A phenylalanine sits on a helix of the target, 6,7-dimethyl-8-ribityllumazine synthase from Gammaproteobacteria, with leucines and alanines along the following turns. An 80-residue minibinder is modelled against this surface. All structures and binding effects described here are computed predictions, and none has been measured.

Target sequence: MNDAPDFKDCFNNIAKKKILIVSTTWNKDLLSPLMDVITKTANDHKVDHEISFCPGSLELAASIIRAKPDQYDGVLAIGLVIRGDTPHFKLVSKQSFQDLASVALEFHSTPLINGVLTVDNKVQAEERINPEKMNKGKEFIESLFQMMSS

Starting binder sequence: MSDFEARLRSPDGELLEARRREHDGEVIGLALKRDRDGRLWYRLLVGDDSFRAPAPAGFTERTFARAWRRAFQFVVYYNN

Modelled complex:
Amino acid sequence: MNDAPDFKDCFNNIAKKKILIVSTTWNKDLLSPLMDVITKTANDHKVDHEISFCPGSLELAASIIRAKPDQYDGVLAIGLVIRGDTPHFKLVSKQSFQDLASVALEFHSTPLINGVLTVDNKVQAEERINPEKMNKGKEFIESLFQMMSS
Amino acid sequence: MSDFEARLRSPDGELLEARRREHDGEVIGLALKRDRDGRLWYRLLVGDDSFRAPAPAGFTERTFARAWRRAFQFVVYYNN
């Protein structure tokens, strides 16, 4: 049963497609292993990618819009909001979600994955990011590939 | 009238279209509304949370169906 290849290796017609990845500089050191998984997975599937950065999770939506997301086959937003490290944690988390949802609705022809992690502490962040634990980076990029598949 | 339907009929505009679906015990819905100035807005409902987003002028039923599919996917694929 476990002879299956990588989960979702049946992503149809994604090779040579192009994705936009927008990530935050806030918490970039914690996010780095997750970004490495994302870029490796995109390369493994021969999906072209461009990466841009913005300051924090509240700037992700505007940064995506400025990058003209309809020119890409998929978009991945990456950020990390930790309670205690981020003033107004609940407001930032909710507003970031709302702004990204608005982008997804305005640019409904281009898949958008919300990869903003919102956690109570650094331990929870590290568990989600760690490739040997929850490995959320792989989950995010594979979800995007599934939405991009025809 | 359910709480979901009451939330869709809030006083911020005329309800033009709506879709809903339950996922993992939570109701996800999208409504297209028109305000008194004729501007179109989406209202996205995710459980107890409600969000507004601008909608394009001049909607079609196909445009709404696509927006609904994207809204549902956006919510469902969000897994913290």
């Amino acid at each position: 049963m476990n002879d299956a290849p990588d989960f979702k290796d049946c992503f149809n017609n994604i090779a040579k497609k192009k994705i936009l990845i927008v990530s935050t500089t806030w918490n970039k050191d914690l996010l780095s292993p997750l970004m490495d998984v994302i870029t490796k997975t995109a390369n493994d599937h021969k999906v072209d990618h461009e990466i841009s950065f913005c300051p924090g999770s509240l700037e992700l939506a505007a940064s995506i819009i400025r990058a003209k997301p309809d020119q890409y086959d998929g978009v991945l937003a990456i950020g990390l909001v930790i309670r205690g490290d981020t003033p107004h944690f609940k407001l930032v988390s909710k507003q970031s979600f709302q702004d990204l949802a608005s982008v997804a609705l305005e640019f409904h022809s281009t898949p958008l994955i919300n990869g903003v992690l919102t956690v109570d502490n650094k331990v929870q962040a590290e568990e989600r990011i760690n490739p040997e634990k929850m490995n959320k980076g792989k989950e995010f990029i594979e979800s995007l590939f599934q939405m991009m598949s025809s | 009238m359910s709480d979901f339907e009451a939330r869709l009929r809030s006083p911020d505009g005329e309800l033009l279209e709506a879709r809903r679906r339950e996922h993992d015990g939570e109701v996800i819905g999208l409504a297209l509304k028109r305000d008194r100035d004729g501007r179109l807005w989406y209202r996205l409902l995710v459980g107890d949370d409600s969000f507004r987003a601008p909608a394009p002028a001049g909607f079609t039923e196909r445009t709404f169906a696509r927006a609904w599919r994207r809204a549902f996917q956006f919510v469902v694929y969000y897994n913290n």

At the start, the binder's strands lie against the target helix bearing that phenylalanine, Phe97. The binder's second helix and tail reach from target His108 toward Arg128 and Lys136. Each design is made from the incumbent, the best design so far, and compared with it.

What does F74N do, given that Phe74, on the binder's second helix, rests against target Phe97, Leu100, Ala101, Ala104, Leu112 and Asn114?

Prediction: Predicted affinity falls sharply, and no reliable bound arrangement emerges. A small polar amide is probably a poor substitute for an aromatic ring in this largely nonpolar pocket. The starting design remains the incumbent.

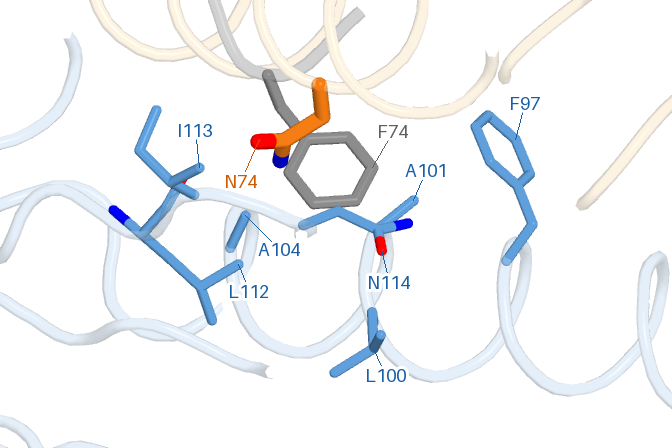
F74N is shown with the old side chain in gray, the new one in orange and target residues, including Phe97, Leu100 and Leu112, in blue. Dashes in these pictures mark polar contacts in a single prediction; only those that persist from model to model count as bonds in the text.

How does F74A fare, with a methyl group replacing the ring in the same pocket?

Prediction: This substitution is also predicted to diminish binding greatly, and the binder cannot be placed with confidence. Alanine is nonpolar but small, which suggests that the pocket needs bulk as well as hydrophobic character. Phe74 stays.

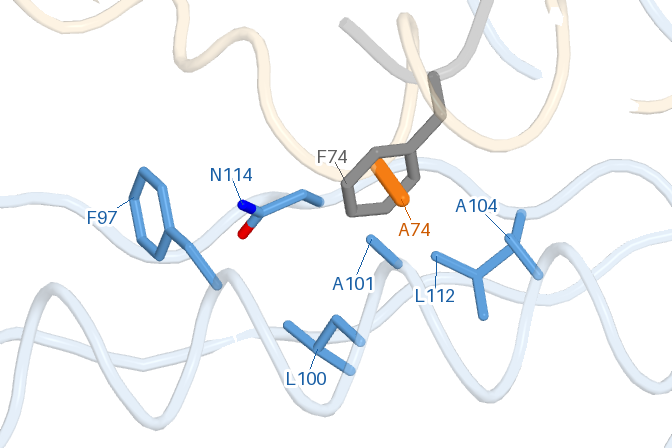
F74A is shown among target Phe97, Leu100, Ala101 and Leu112.

What follows from A53L, on the binder's fourth strand, where alanine touches target Ser102?

Prediction: Predicted affinity rises. Leu53 keeps that contact and also reaches target Gln98, Ala101 and Leu105, probably burying more of the helix face. Elsewhere, binder Arg70 gains contact with target Ala104 and Met147, while binder Leu30 draws back from Leu105. This design becomes the incumbent.

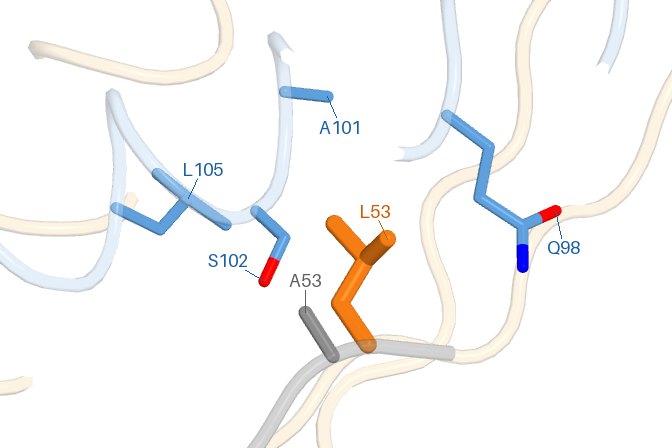
A53L appears beside target Gln98, Ala101, Ser102 and Leu105.

What about F51S/L53S/R70V/F74V? Binder Phe51 and Leu53 cover the target helix from Lys94 to Leu105, Phe74 occupies its pocket, and Arg70 hydrogen-bonds to the backbone of target His108 while touching nearby residues such as Met147.

Prediction: A steep fall in predicted affinity follows, with no trustworthy model of the complex. Shrinking all these side chains probably strips away much of the packing. The loss of Phe74 could be enough, but the effects are not separated here. The incumbent stands.

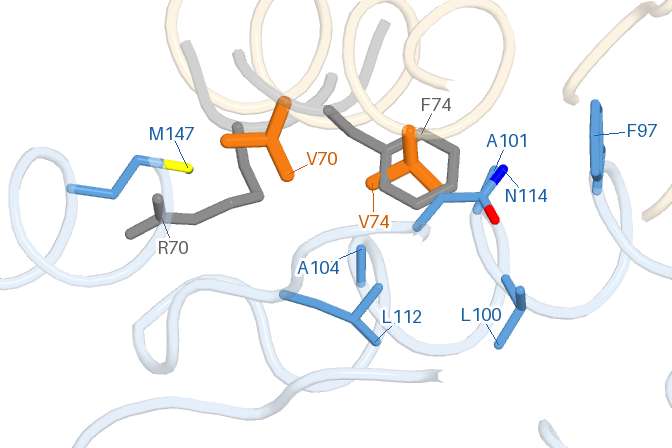
F74V and R70V are shown with target residues including Phe97, Ala104 and Met147.

What is the effect of N79D in the binder's tail, where asparagine hydrogen-bonds to target Glu139 and, through its backbone, to Lys136?

Prediction: Predicted affinity is essentially unchanged. Asp79 exchanges those bonds for a salt bridge with Lys136, apparently an even trade. The incumbent keeps Asn79.

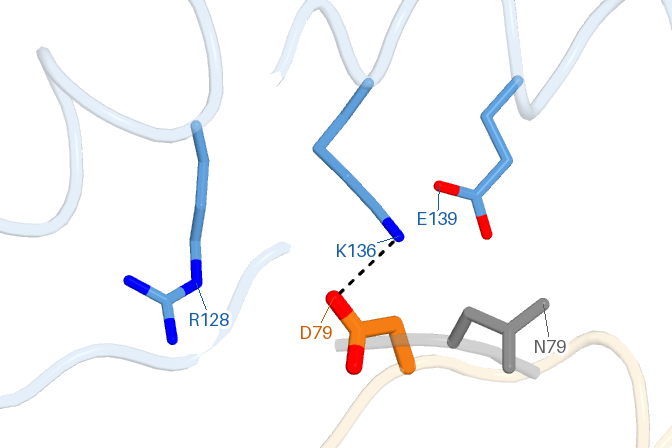
N79D is shown near target Arg128, Lys136 and Glu139.

How does L30M/W41Y/L53A/Y78F compare? In the binder, Leu30 only grazes target Leu105, Trp41 has no lasting target contact, Leu53 spans the target helix, and Tyr78 lies against target Phe97 and Asn114.

Prediction: The combination is predicted to diminish binding severely and is dropped. Met30 reaches Leu105, Tyr41 stays out of contact, and Phe78 keeps the tyrosine's packing partners, but Ala53 touches only target Ser102. Undoing A53L probably contributes, although the other substitutions may share in so large a loss.

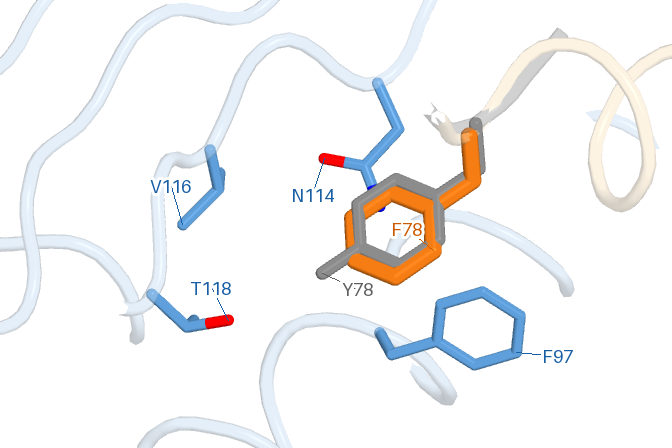
Y78F is drawn with target Phe97, Asn114, Val116 and Thr118.

What happens with F74T, which puts a short, branched side chain where the binder's ring meets target Phe97, Leu100 and their neighbours?

Prediction: Predicted affinity falls far below the incumbent's. Thr74 touches only target Ala101, and although binder Leu44, Val46 and Val75 now meet Phe97, they evidently do not compensate. As with asparagine and alanine, the likely problem is an underfilled pocket, so Phe74 is retained.

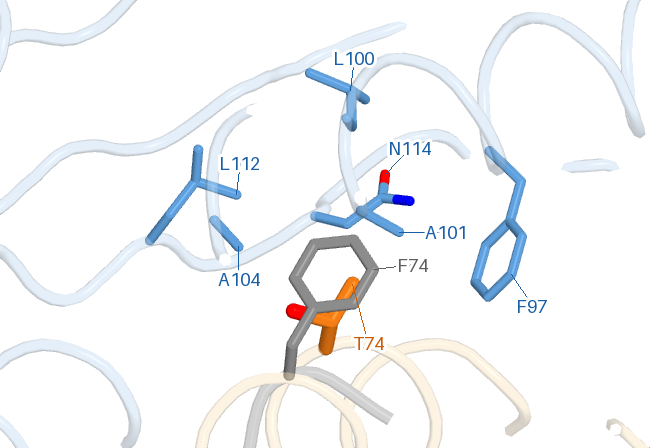
F74T appears among target Phe97, Leu100, Ala101 and Ala104.

Does G58E matter, at a binder loop glycine with no persistent target contact?

Prediction: It is predicted to boost binding and joins the incumbent. Glu58 also stays clear of the target, so its own contacts do not explain the gain. The effect may be indirect: new hydrogen bonds link binder Arg66 to target His108, and binder Arg70 to the backbones of target Ala104 and Thr110.

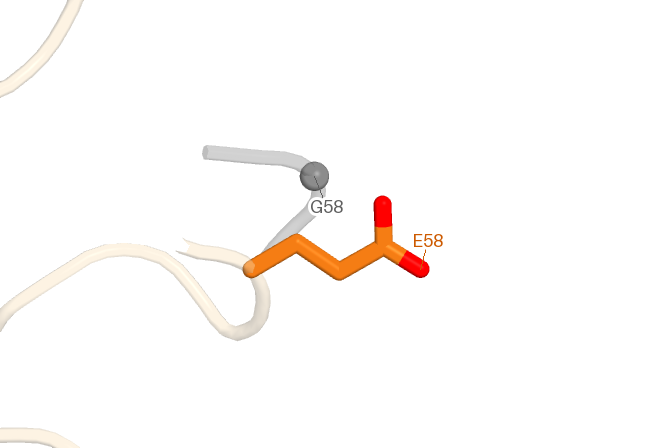
G58E is shown with no target residue close enough to be drawn.

What comes of Y77W, on the binder's second helix, where tyrosine lies against target Ile113, Ser143 and Met147?

Prediction: Predicted affinity holds about level. Trp77 keeps these partners and also touches target Gln146. The patch seems to accept either aromatic ring without rewarding the larger one, and Tyr77 stays.

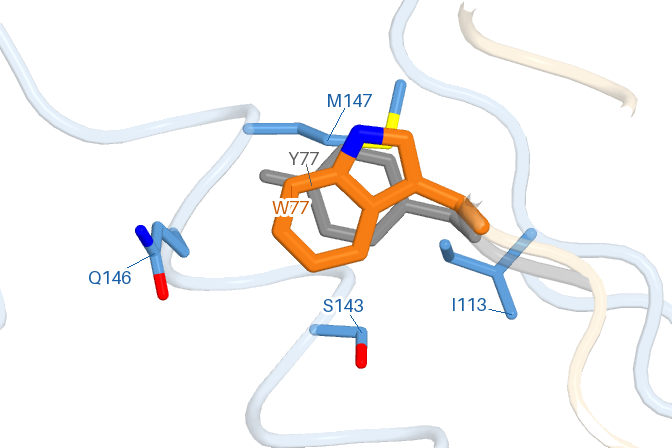
Y77W is shown against target Ile113, Ser143, Gln146 and Met147.

How does R52L turn out, at a fourth-strand binder residue whose backbone hydrogen-bonds to target Gln98?

Prediction: The substitution is predicted to diminish binding and is not kept. Leu52 makes the same backbone bond, so the local contact offers no explanation. A shift in the binder's seating may be responsible, since its Arg70 loses hydrogen bonds to target Ala104 and Thr110, and its Tyr78 loses one to Val116.

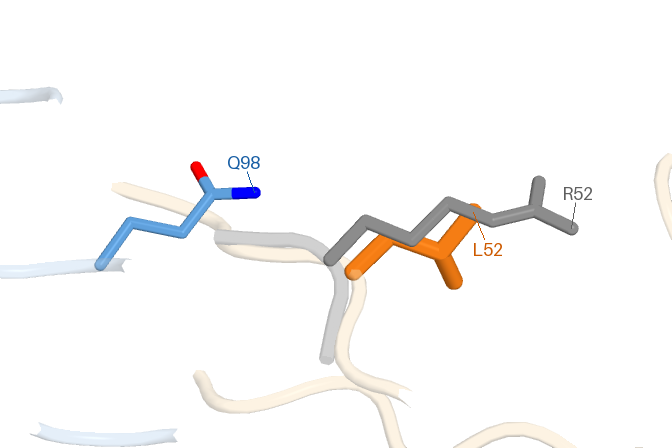
R52L is drawn beside target Gln98.

What does Y78E do in the binder's tail, where tyrosine touches target Phe97 and Asn114 and hydrogen-bonds to the backbone of Val116?

Prediction: Predicted affinity falls, leaving the incumbent in place. Glu78 still touches Phe97 and Asn114, but the Val116 bond disappears, as does the bond from binder Asn79 to target Glu139. A carboxylate may be costly to shield from water beside the nonpolar ring of Phe97.

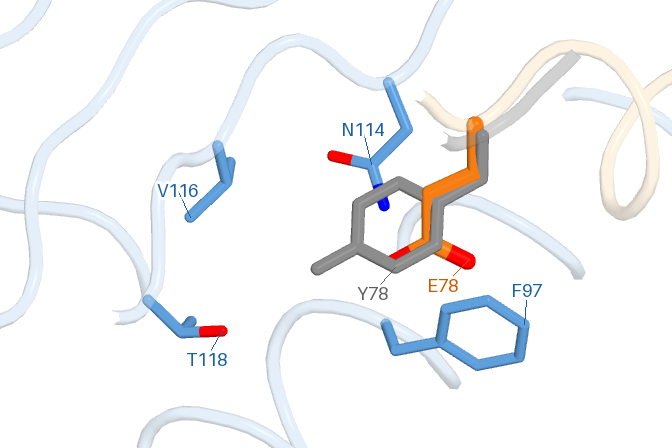
Y78E appears with target Phe97, Asn114, Val116 and Thr118.

What results from R20I/R21A/Y78A/N79D? Arg20 and Arg21, on the binder's first strand, have no stable target contacts. In its tail, Tyr78 meets target Phe97, Asn114 and Val116, and Asn79 meets Lys136 and Glu139.

Prediction: Together these substitutions are predicted to boost binding, and all pass into the incumbent. The target's N-terminal segment joins the interface: binder Ile20 bonds backbone to backbone with its Asp3, Ala21 touches its Ala4, and binder Arg19 and Trp68 also engage Asp3. In the tail, Ala78 retains only target Asn114, while Asp79 settles against target Leu117 and Phe140 and forms salt bridges with Arg128 and Lys136. N79D alone was neutral in an earlier incumbent, so a smaller neighbour may help the aspartate fit, but no single substitution can be credited.

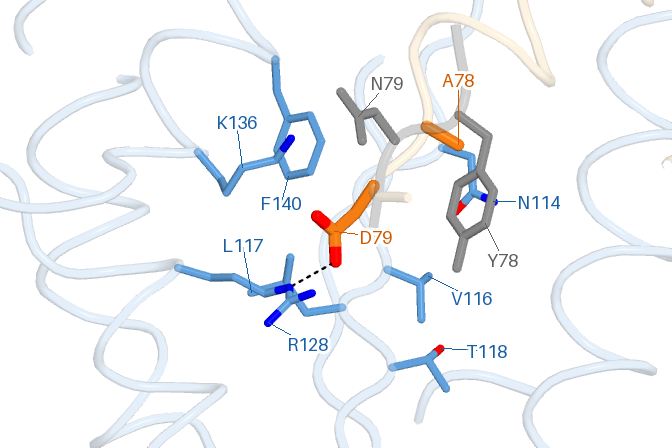
N79D and Y78A are shown with target residues including Asn114, Arg128, Lys136 and Phe140.

What about W68K, on the binder's second helix, where tryptophan rests on target Asp3 and Pro5 and hydrogen-bonds to the Asp3 backbone?

Prediction: Predicted affinity falls steeply. Lys68 finds no steady partner, and binder Arg19 and Ile20 lose their hold on Asp3 too. The broad indole ring probably steadies the target's N-terminal segment in a way that flexible lysine cannot, despite a charge that complements aspartate. Trp68 remains.

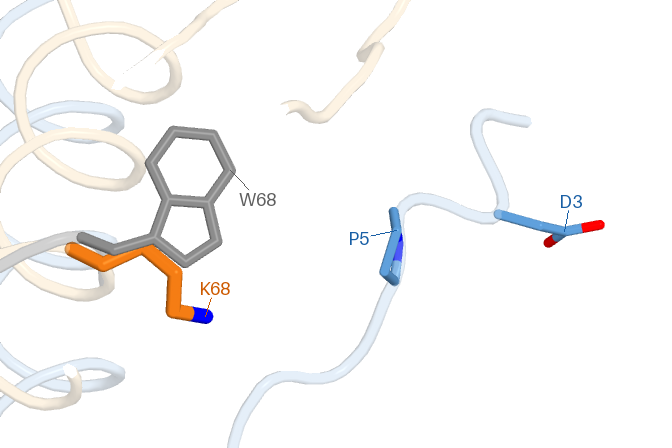
W68K is shown next to target Asp3 and Pro5.

How does R69K fare, where the binder's arginine touches target Pro5?

Prediction: There is no appreciable change in predicted affinity. Lys69 touches Pro5 as well, suggesting that either long, positively charged side chain serves. The incumbent keeps Arg69.

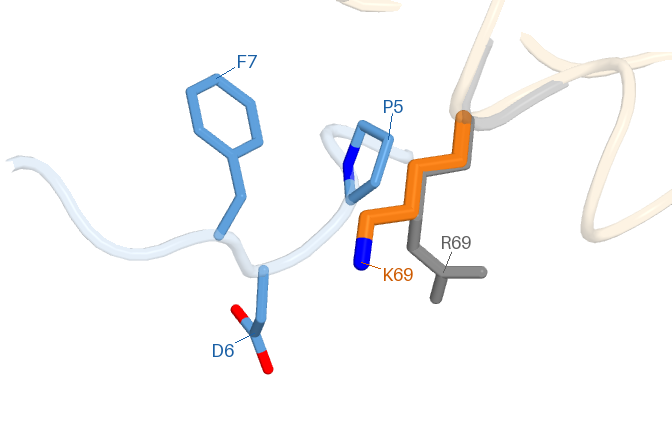
R69K is drawn with target Pro5, Asp6 and Phe7.

What happens with A67V, on the same binder helix, where alanine just brushes target Leu105?

Prediction: Predicted affinity rises, and this design becomes the incumbent. Val67 sits against both Leu105 and His108 of the target. Its extra methyl groups probably fill a small gap between the two proteins.

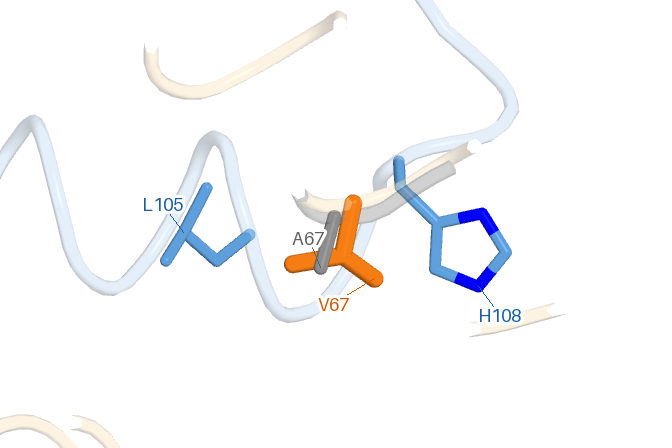
A67V appears beside target Leu105 and His108.

Does G47D matter, at a binder loop glycine that makes no regular contact with the target?

Prediction: It is predicted to diminish binding drastically, and no dependable bound structure is found, so contacts cannot explain the result. The loop may need a backbone shape that favors glycine, or a charge may be unwelcome near target Phe97. Gly47 stays.

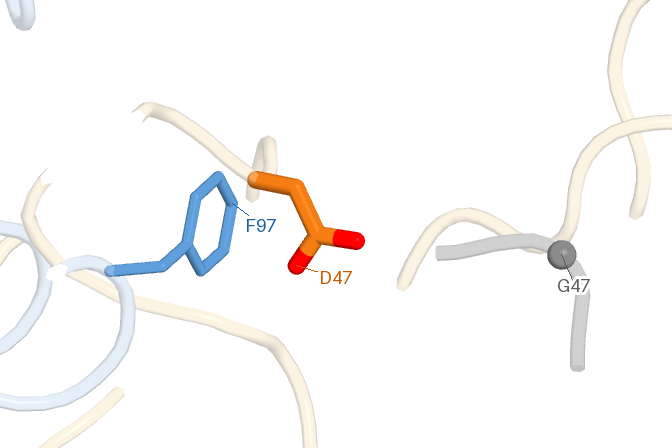
G47D is shown near target Phe97, with the variant laid onto the earlier design's pose.

What does R69K do with Val67 in place, now that binder Arg69 both touches target Pro5 and hydrogen-bonds to the backbone of Asp6?

Prediction: Predicted affinity again stays about the same. Lys69 reproduces both interactions, presumably because its amino group can also donate a hydrogen bond. The incumbent is unchanged.

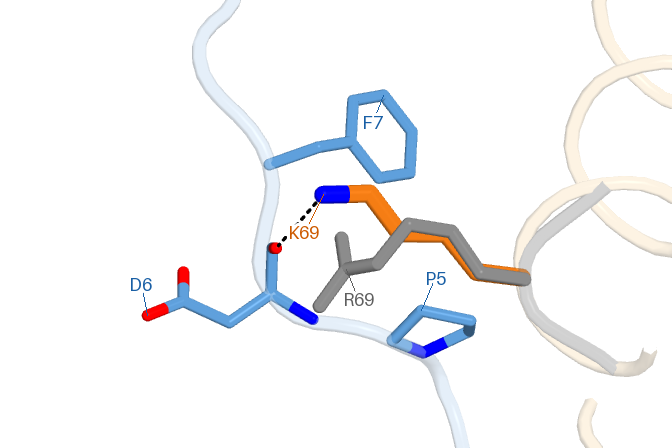
R69K is shown alongside target Pro5, Asp6 and Phe7.

The best design overall carries R20I/R21A/A53L/G58E/A67V/Y78A/N79D. Its predicted affinity is far above that of the start, and its interface is modelled with confidence.

Final binder sequence: MSDFEARLRSPDGELLEARIAEHDGEVIGLALKRDRDGRLWYRLLVGDDSFRLPAPAEFTERTFARVWRRAFQFVVYADN

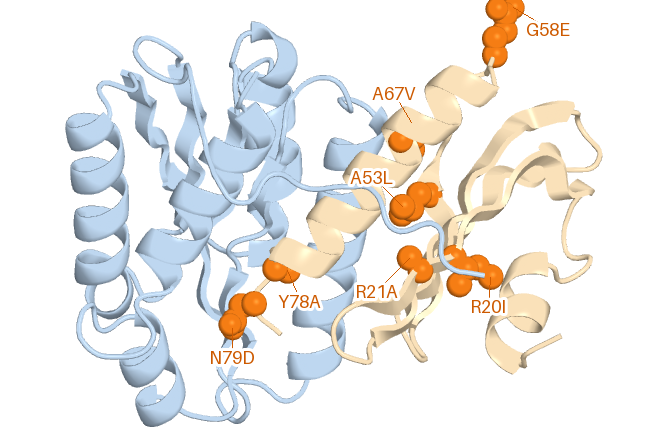
The whole final complex is shown with the target in pale blue, the binder in pale orange and side chains that differ from the start as orange spheres.

What, then, does this target want from a binder?

The predictions favor close nonpolar packing along the target helix from Phe97 to Leu105. On the binder, that means phenylalanine at position 74, leucine rather than alanine at 53 and valine rather than alanine at 67. Binder Phe51 and Arg70 flank this core, though neither is tested alone. Tyrosine or tryptophan serves at 77, and arginine or lysine at 69.

They also favor holding the target's N-terminal segment with binder Trp68 and the backbone of the first strand, and placing binder Asp79 by target Arg128 and Lys136, although Ile20, Ala21, Ala78 and Asp79 show a benefit only as a group. Glu58 and Arg52 are preferred in the binder for reasons their own contacts do not reveal. The substitutions to avoid, by these predictions, are small side chains at binder position 74, lysine at 68, glutamate at 78 and aspartate in place of Gly47.